Q: How does a binder grip a site that combines the backbone of a strand, acidic side chains and a partly aromatic, partly aliphatic patch on a helix? The target is a bacterial acyl-CoA thioester hydrolase, and the binder is a nanobody.

Target sequence: MMKKHKHQFRVRYSETDQMGVVYHGNYIDWFEIGRTEYFREEGVLYKDLEAAGILLAVVDIECSYHYPARYDDLVTVITMVEEVKRTKLKFKYEIRNAETDKLLVTGTSTHAFVNEDFKPISMQRQAPEYWQQIFDN

Starting nanobody: QVQLQESGGGLVQAGGSLRLSCAASGFTFSSYVMGWYRQAPGKEREFVAWIFPKNYRFYADSVKGRFTISRDNAKNTVYLQMNSLKPEDTAVYYCARLGEPGSNIPDYWGQGTQVTVSS

Co-folded model of the target and the binder:
């Protein structure tokens, strides 16, 4: 069963061009908010993973653009784990207008579990309690 | 001087494939978001795909799953692999460089290459 986590916020003026349209690069930042809040809702702060020697290095991001977000829209970022492997993790995202439910952007991000030297590690082996709490609950 | 030169367009039957290339020069290619846009007759130029320096890729909904953007920083070249082509994909395809980081607006364009998809 795929868990979905939702996080809402208003689009700020600084996130938009002169026509009030969100800069495409900001959707990548919104995916990051989504996965950070995913961990937080599972009870694990991203900084706690880092303190345990586990970094999530971005391997790939792919997006599909359906409809623009605009200044002062209320948006919902929906985040779910699509795939978890020994050294890799893939998230799936949807970004929707919270008031109209219109789909704005979908995407995926692929991450490697790495140590501070950017060498692949098994998160399950290195931090089994965090692994169980986030992925195997 | 910034130059973008597209190639690989042509006539293809529906369901077919084409690969577009865009050779870039006159700037630090690896530092810029590169993109493909298209313009069908009587229509405004529209976004097709972007590729960021770190190979993050954005697609218009109408081409997601059929088109793949990629880049080769060693060759200063961006590509658009177009599969499962439809008559609706008929357009002049333009390579573009986006302006400074974070811009949604291209600051340089290629001359365009015609793609025609017959039924």
């Amino acid at each position: 069963m795929m868990k979905k986590h939702k996080h809402q916020f208003r689009v700020r003026y600084s996130e938009t061009d002169q026509m009030g349209v969100v800069y495409h690069g900001n959707y990548i930042d919104w995916f990051e908010i989504g996965r950070t809040e995913y961990f937080r809702e599972e009870g694990v702060l991203y900084k706690d993973l880092e303190a345990a020697g586990i970094l999530l290095a971005v391997v790939d991001i792919e997006c599909s653009y359906h409809y623009p977000a605009r200044y002062d829209d209320l948006v919902t970022v929906i985040t779910m784990v699509e795939e978890v492997k020994r050294t890799k993790l893939k998230f799936k995202y949807e970004i929707r207008n919270a008031e109209t439910d219109k789909l704005l952007v979908t995407g995926t991000s692929t991450h490697a579990f790495v140590n501070e030297d950017f060498k692949p590690i098994s998160m399950q082996r290195q931090a089994p309690e965090y692994w169980q709490q986030i992925f195997d609950n | 001087q910034v130059q973008l030169q597209e190639s690989g367009g042509g006539l293809v039957q529906a369901g077919g494939s084409l690969r577009l290339s865009c050779a870039a020069s006159g700037f630090t290619f690896s530092s810029y978001v590169m993109g493909w846009y298209r313009q069908a007759p009587g229509k405004e130029r529209e976004f097709v795909a972007w590729i960021f320096p770190k190979n993050y890729r954005f697609y218009a909904d109408s081409v997601k799953g059929r088109f793949t953007i990629s880049r080769d920083n060693a060759k200063n070249t961006v590509y658009l692999q177009m599969n499962s082509l439809k008559p609706e994909d008929t357009a002049v395809y333009y390579c573009a460089r986006l302006g400074e980081p974070g811009s949604n607006i291209p600051d340089y364009w290629g001359q365009g290459t015609q793609v025609t998809v017959s039924s």

A: It has to satisfy polar groups while covering nonpolar ones. The starting nanobody's CDR2 pairs with the target's backbone at Ile61, Cys63 and Tyr65 and sets aromatic rings against the helix, while CDR3 reaches target Val22, Tyr23 and His24. Numbering is sequential along each chain and follows no antibody scheme. All structures and outcomes here are computed predictions, untested by experiment.

Q: How would Tyr56Thr change the binder's engagement with the target?

A: It is predicted to weaken engagement. Binder Tyr56 lies against target Ile28, Val58 and Ile61, and threonine is probably too short to cover that nonpolar patch. The mutant has no reliable pose to confirm this.

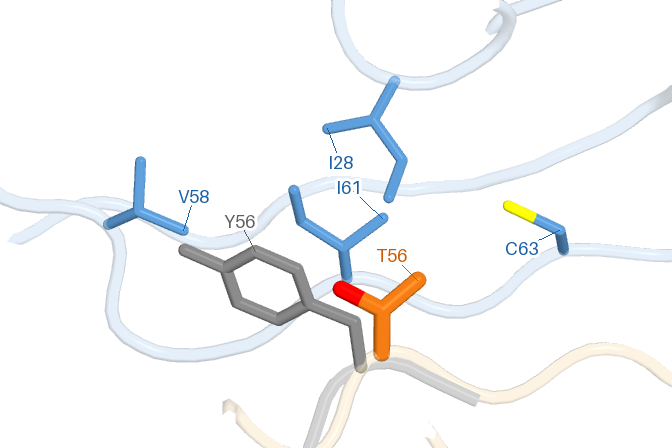
Tyr56Thr, with the old side chain gray, the new one orange, and target Ile28, Val58, Ile61 and Cys63 blue. Only one of the repeated predictions is pictured each time, with dashes for its possible hydrogen bonds; only those that persist from model to model count as bonds in the text.

Q: Is Phe58Thr a better binder, a worse one, or equivalent?

A: A worse one, in the prediction. Binder Phe58 nestles among target His24, Tyr27, Ile28 and Cys63, spanning helix and strand. The mutant cannot be placed confidently, but a small polar residue would presumably leave that space unfilled.

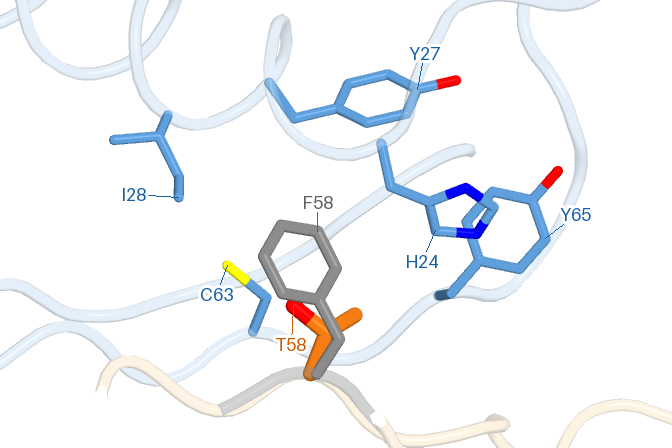
Phe58Thr overlaid on the earlier pose, with target His24, Tyr27, Ile28, Cys63 and Tyr65.

Q: With Phe58Gln instead, would binding suffer?

A: Yes, predicted binding suffers, and the pose is again uncertain. Glutamine is longer than threonine, which suggests that reach alone cannot replace a nonpolar ring.

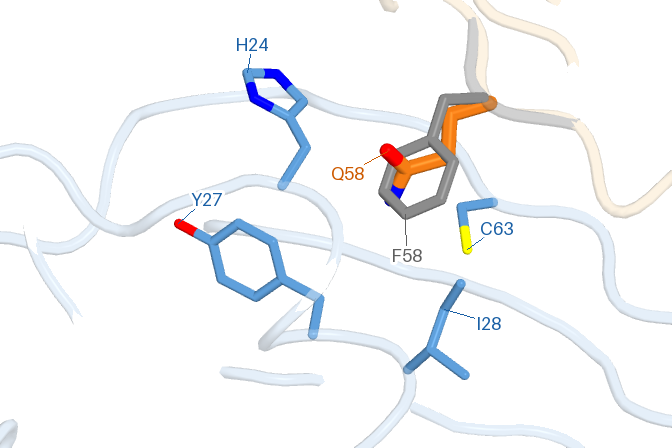
Phe58Gln overlaid on the earlier pose, with target His24, Tyr27, Ile28 and Cys63.

Q: Does Ser103Tyr, in CDR3, damage binding?

A: It does, as modelled. Binder Ser103 only grazes target Tyr23. A bulky ring may not fit there, though no dependable pose shows where it would go.

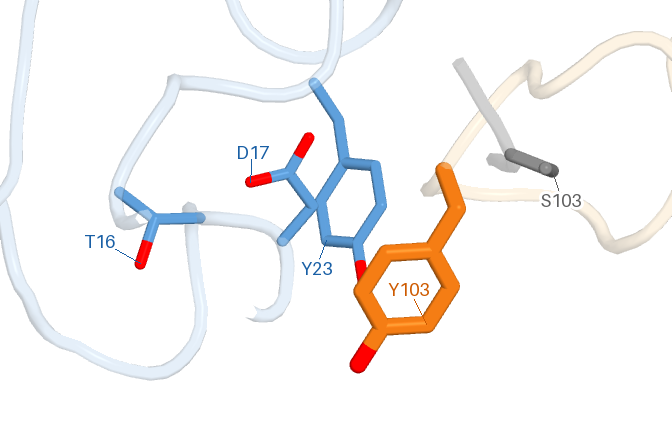
Ser103Tyr overlaid on the earlier pose, with target Thr16, Asp17 and Tyr23.

Q: Judge Phe52Leu, in CDR2: does binding drop?

A: No, predicted binding climbs, making this the best design so far. Phenylalanine rests on target Gly25 and Ile28, whereas leucine meets target His24, and binder Val33 now meets it too. The smaller hydrophobic side chain may let the binder settle around that histidine.

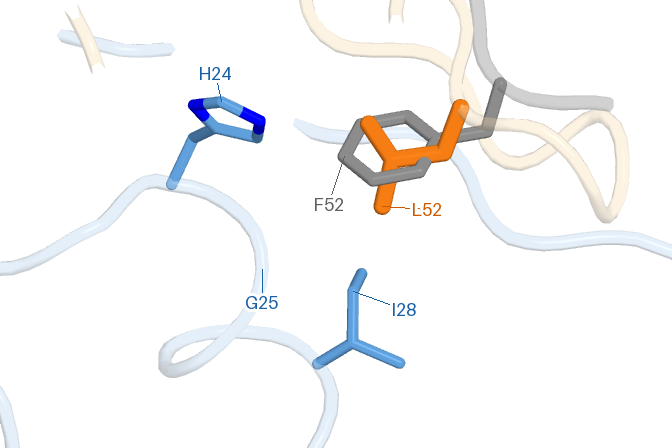
Phe52Leu beside target His24, Gly25 and Ile28.

Q: With Leu52 kept, how would Arg57Met change engagement?

A: It greatly weakens predicted engagement. Binder Arg57 forms a salt bridge with target Asp60 and backbone hydrogen bonds with Ile61 and Cys63. Methionine gives no trustworthy pose, plausibly in part because the charge pairing is gone.

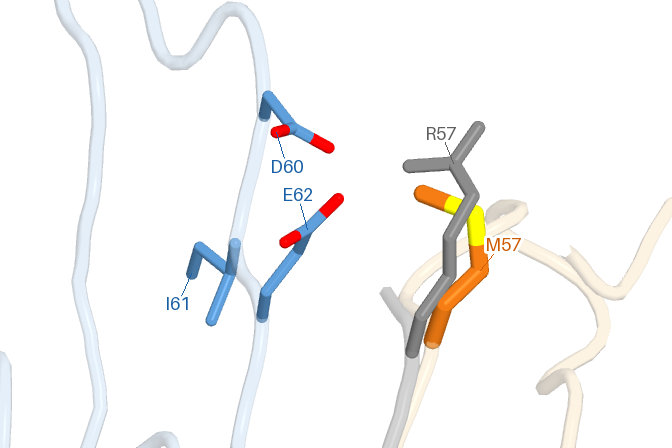
Arg57Met beside target Asp60, Ile61 and Glu62.

Q: Evaluate Ser103Arg: better, worse or equivalent?

A: A far worse binder, by prediction. The serine brushes target Tyr23 and His24, while the mutant has no clear placement. A long, charged side chain may be hard to accommodate here.

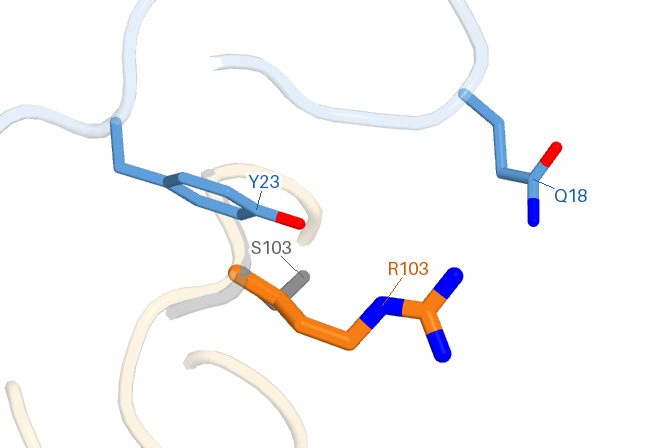
Ser103Arg beside target Gln18 and Tyr23.

Q: If Asn55Arg + Ser103Thr were made, would binding suffer?

A: No, it is expected to improve, and both join the best design so far. Binder Asn55, in CDR2, has no steady contact, while arginine lightly touches target Asp60 and Ile61. Binder Thr103 keeps serine's faint contacts and adds one with target Asp17. Attraction to Asp60 might help, but such light contacts explain little, and neither substitution can be credited alone.

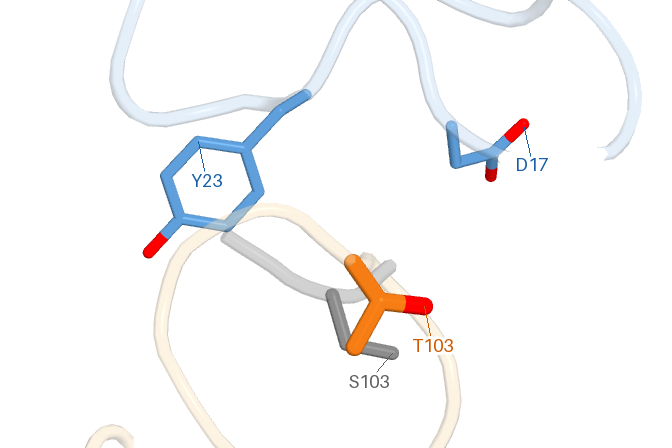
Ser103Thr beside target Asp17 and Tyr23.

Q: Assess whether Thr103Arg damages binding in that design.

A: It does; computed binding suffers badly. Threonine's glancing contacts with target Asp17, Tyr23 and His24 give way to an uncertain pose, again suggesting that a compact residue suits this position.

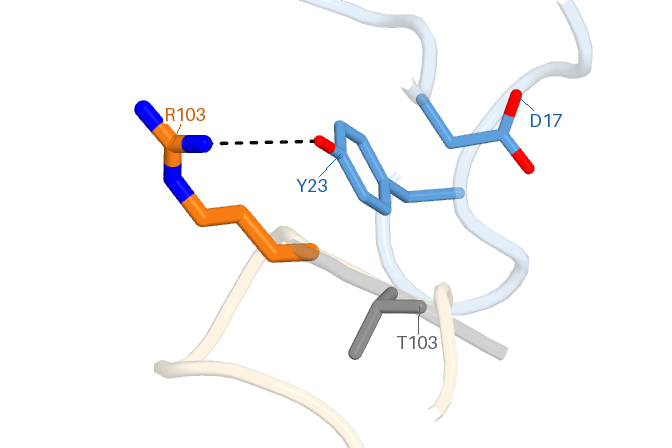
Thr103Arg beside target Asp17 and Tyr23.

Q: Does binding drop with Tyr59Trp, in CDR2?

A: Yes, it is predicted to drop. Tryptophan keeps the backbone hydrogen bonds to target Cys63 and Tyr65 but loses tyrosine's packing against target Glu62, and binder Lys64 loses that partner as well. The larger ring seems to fit less well along the strand.

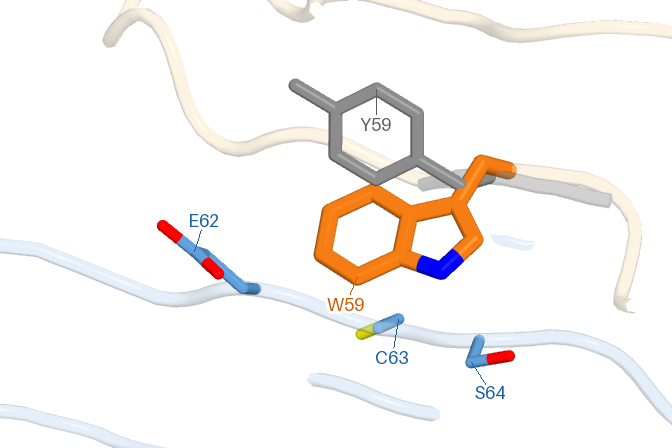
Tyr59Trp beside target Glu62, Cys63 and Ser64.

Q: What would Arg55Lys + Gly102Leu do to engagement?

A: Modelled engagement weakens sharply. Beforehand, binder Arg55 skims target Asp60 and Ile61, and Gly102 in CDR3 skims target Asp17 and Tyr23; afterwards, no reliable pose emerges. Lysine keeps the charge, and leucine might crowd or stiffen the loop, but their effects cannot be separated.

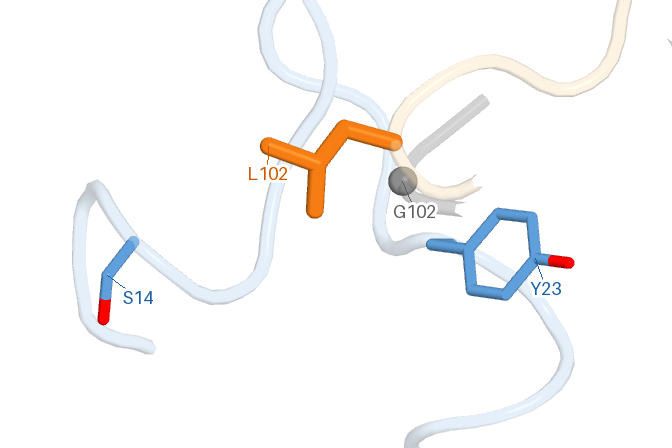
Gly102Leu beside target Ser14 and Tyr23.

Q: Is Arg57Gly + Gly102Val better, worse or equivalent?

A: It is predicted to be a far worse binder, with its placement unresolved. Glycine removes the side chain that pairs with target Asp60, while valine adds bulk near target Asp17 and Tyr23. Either or both could be responsible.

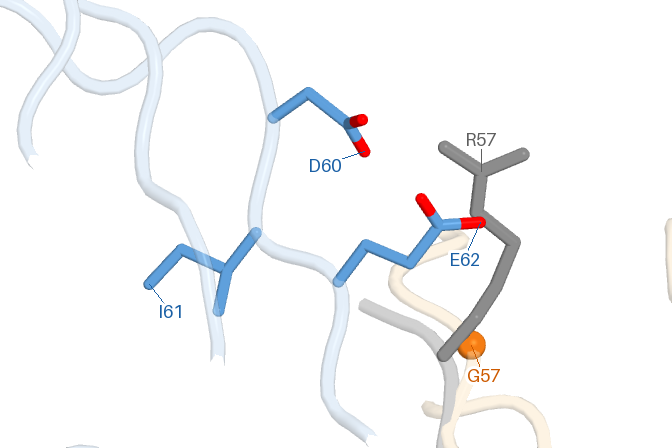
Arg57Gly overlaid on the earlier pose, with target Asp60, Ile61 and Glu62.

Q: Would binding suffer with Val33Ile, in CDR1?

A: Yes, severely, according to the prediction. Binder Val33 sits against target His24, and the mutant cannot be positioned with confidence. There may be no room for an extra carbon.

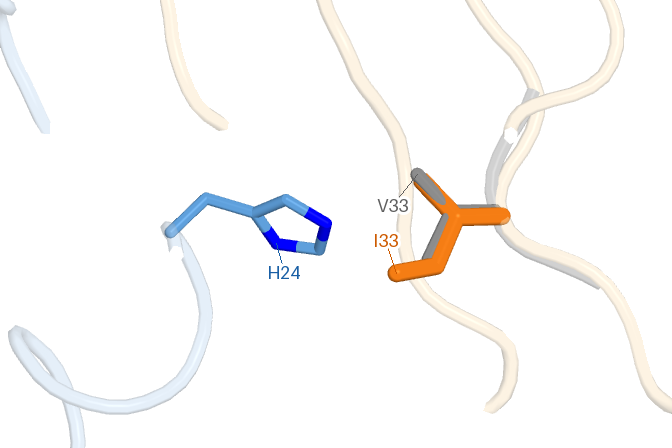
Val33Ile beside target His24.

Q: Does Val33Thr damage binding?

A: It doesn't; predicted binding improves, and Thr33 enters the best design so far. Threonine keeps the packing against target His24 and adds a hydrogen bond to it, while binder Trp50 gains contact with target Tyr65. The likely advantage is a hydroxyl for the histidine in a side chain of about valine's size.

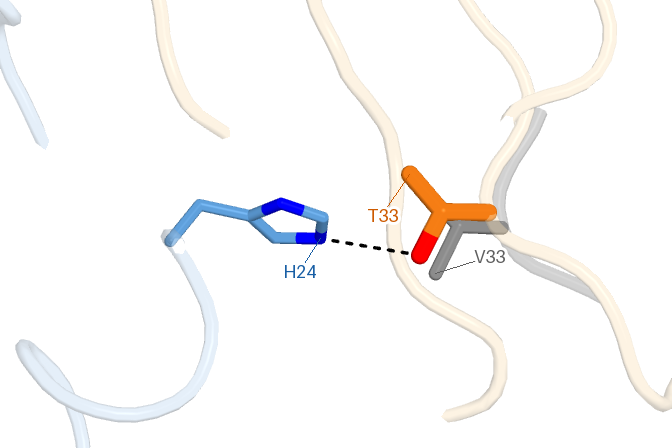
Val33Thr beside target His24.

Q: Judge Thr33Val + Pro101Lys: does binding drop?

A: Yes, computed binding drops steeply. Valine still touches target His24 but loses the hydrogen bond, undoing the preceding gain. Position 101 in CDR3 only grazes target Tyr23 as either proline or lysine, so the contacts do not explain any further cost.

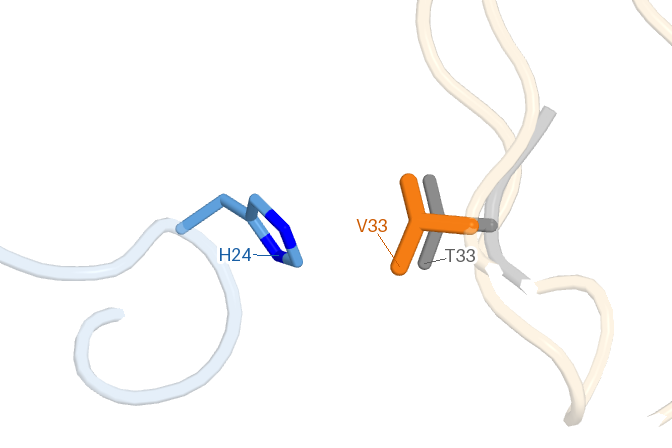
Thr33Val beside target His24.

Q: How would Thr103Arg change engagement now that the binder has Thr33?

A: It weakens predicted engagement. This time arginine can be placed: it keeps light contact with target Gln18, Tyr23 and His24 but loses threonine's touch on Asp17. It forms no salt bridge, so its bulk appears to bring no compensation.

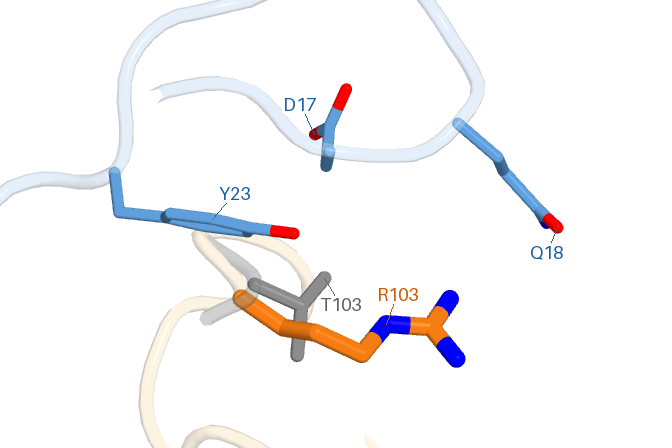
Thr103Arg beside target Asp17, Gln18 and Tyr23.

Q: Evaluate Asn104Gln, in CDR3: better, worse or equivalent?

A: A far worse binder, as modelled. Both amides hydrogen-bond to the backbone of target Val22 and His24 and lie against Tyr23, but glutamine loses the additional bond to the His24 side chain. Binder Trp50 also loses target Tyr65, although binder Gly102 gains a backbone hydrogen bond to target Tyr23. The extra length probably upsets a close polar fit.

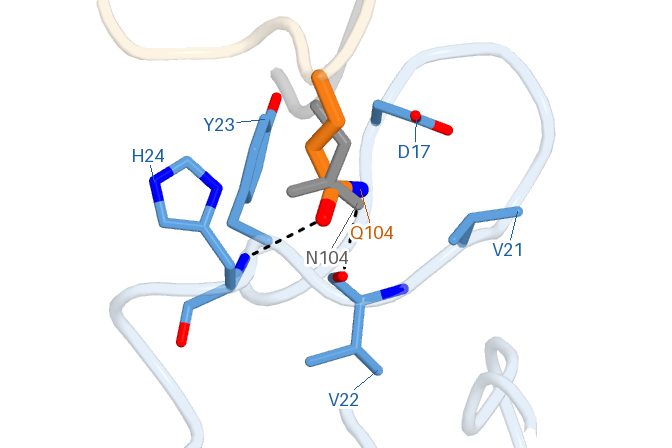
Asn104Gln beside target Asp17, Val21, Val22, Tyr23 and His24.

Q: If Arg57Val were made, would binding suffer?

A: Yes, it is expected to suffer. In the best design so far, Arg57 forms salt bridges with target Asp60 and Glu62. Valine retains the backbone bonds to target Ile61 and Cys63 and leans on Glu62, but cannot pair with either charge. Together with the methionine mutant, this suggests that the positive charge matters.

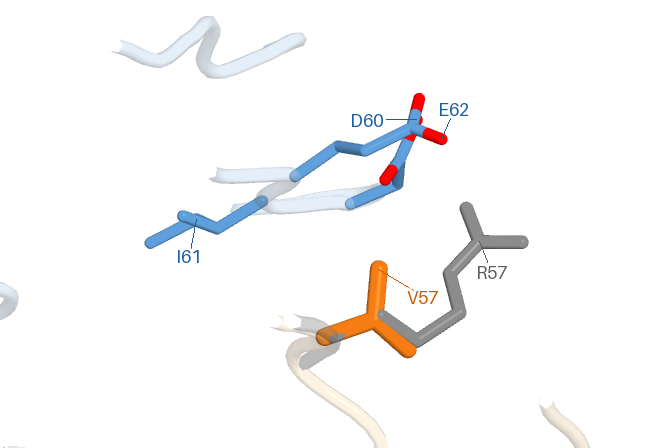
Arg57Val beside target Asp60, Ile61 and Glu62.

Q: Which design is best overall?

A: The one carrying Val33Thr + Phe52Leu + Asn55Arg + Ser103Thr. It is predicted to bind far better than the starting nanobody, with moderate confidence in the modelled interface.

Final sequence: QVQLQESGGGLVQAGGSLRLSCAASGFTFSSYTMGWYRQAPGKEREFVAWILPKRYRFYADSVKGRFTISRDNAKNTVYLQMNSLKPEDTAVYYCARLGEPGTNIPDYWGQGTQVTVSS

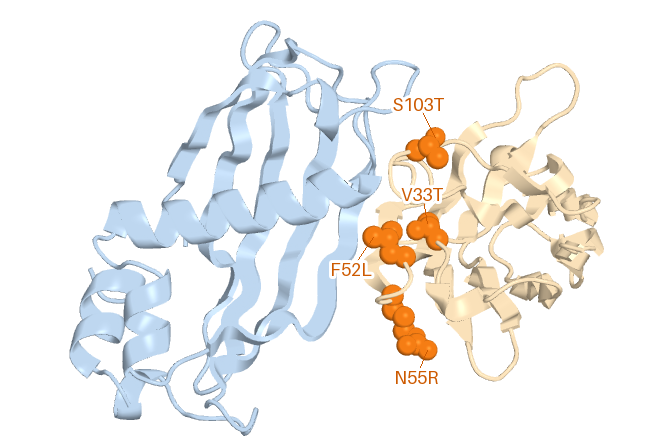
The whole final complex, with the target pale blue, the binder pale orange and the side chains that differ from the start as orange spheres.

Q: What does this target want from a binder?

A: The predictions favor a CDR2 that pairs with the target's strand through the backbone of binder positions 57 and 59. Binder Arg57 supplies a positive charge for target Asp60 and Glu62, binder Tyr56 and Phe58 cover the nonpolar patch around target Ile28, and binder Tyr59 lies against target Glu62.

Around target His24, they favor closely sized side chains on the binder: leucine at 52 for packing alongside Trp50, and threonine at 33 and asparagine at 104 for hydrogen bonds. Binder Arg55 and Thr103 are supported only as a pair.

They disfavor smaller polar replacements for the rings at binder positions 56 and 58, uncharged residues at 57, and larger side chains at 33, 59 and 104, as well as tyrosine or arginine at 103. Replacing binder Pro101 or Gly102 also looks risky, though that evidence comes only from double substitutions.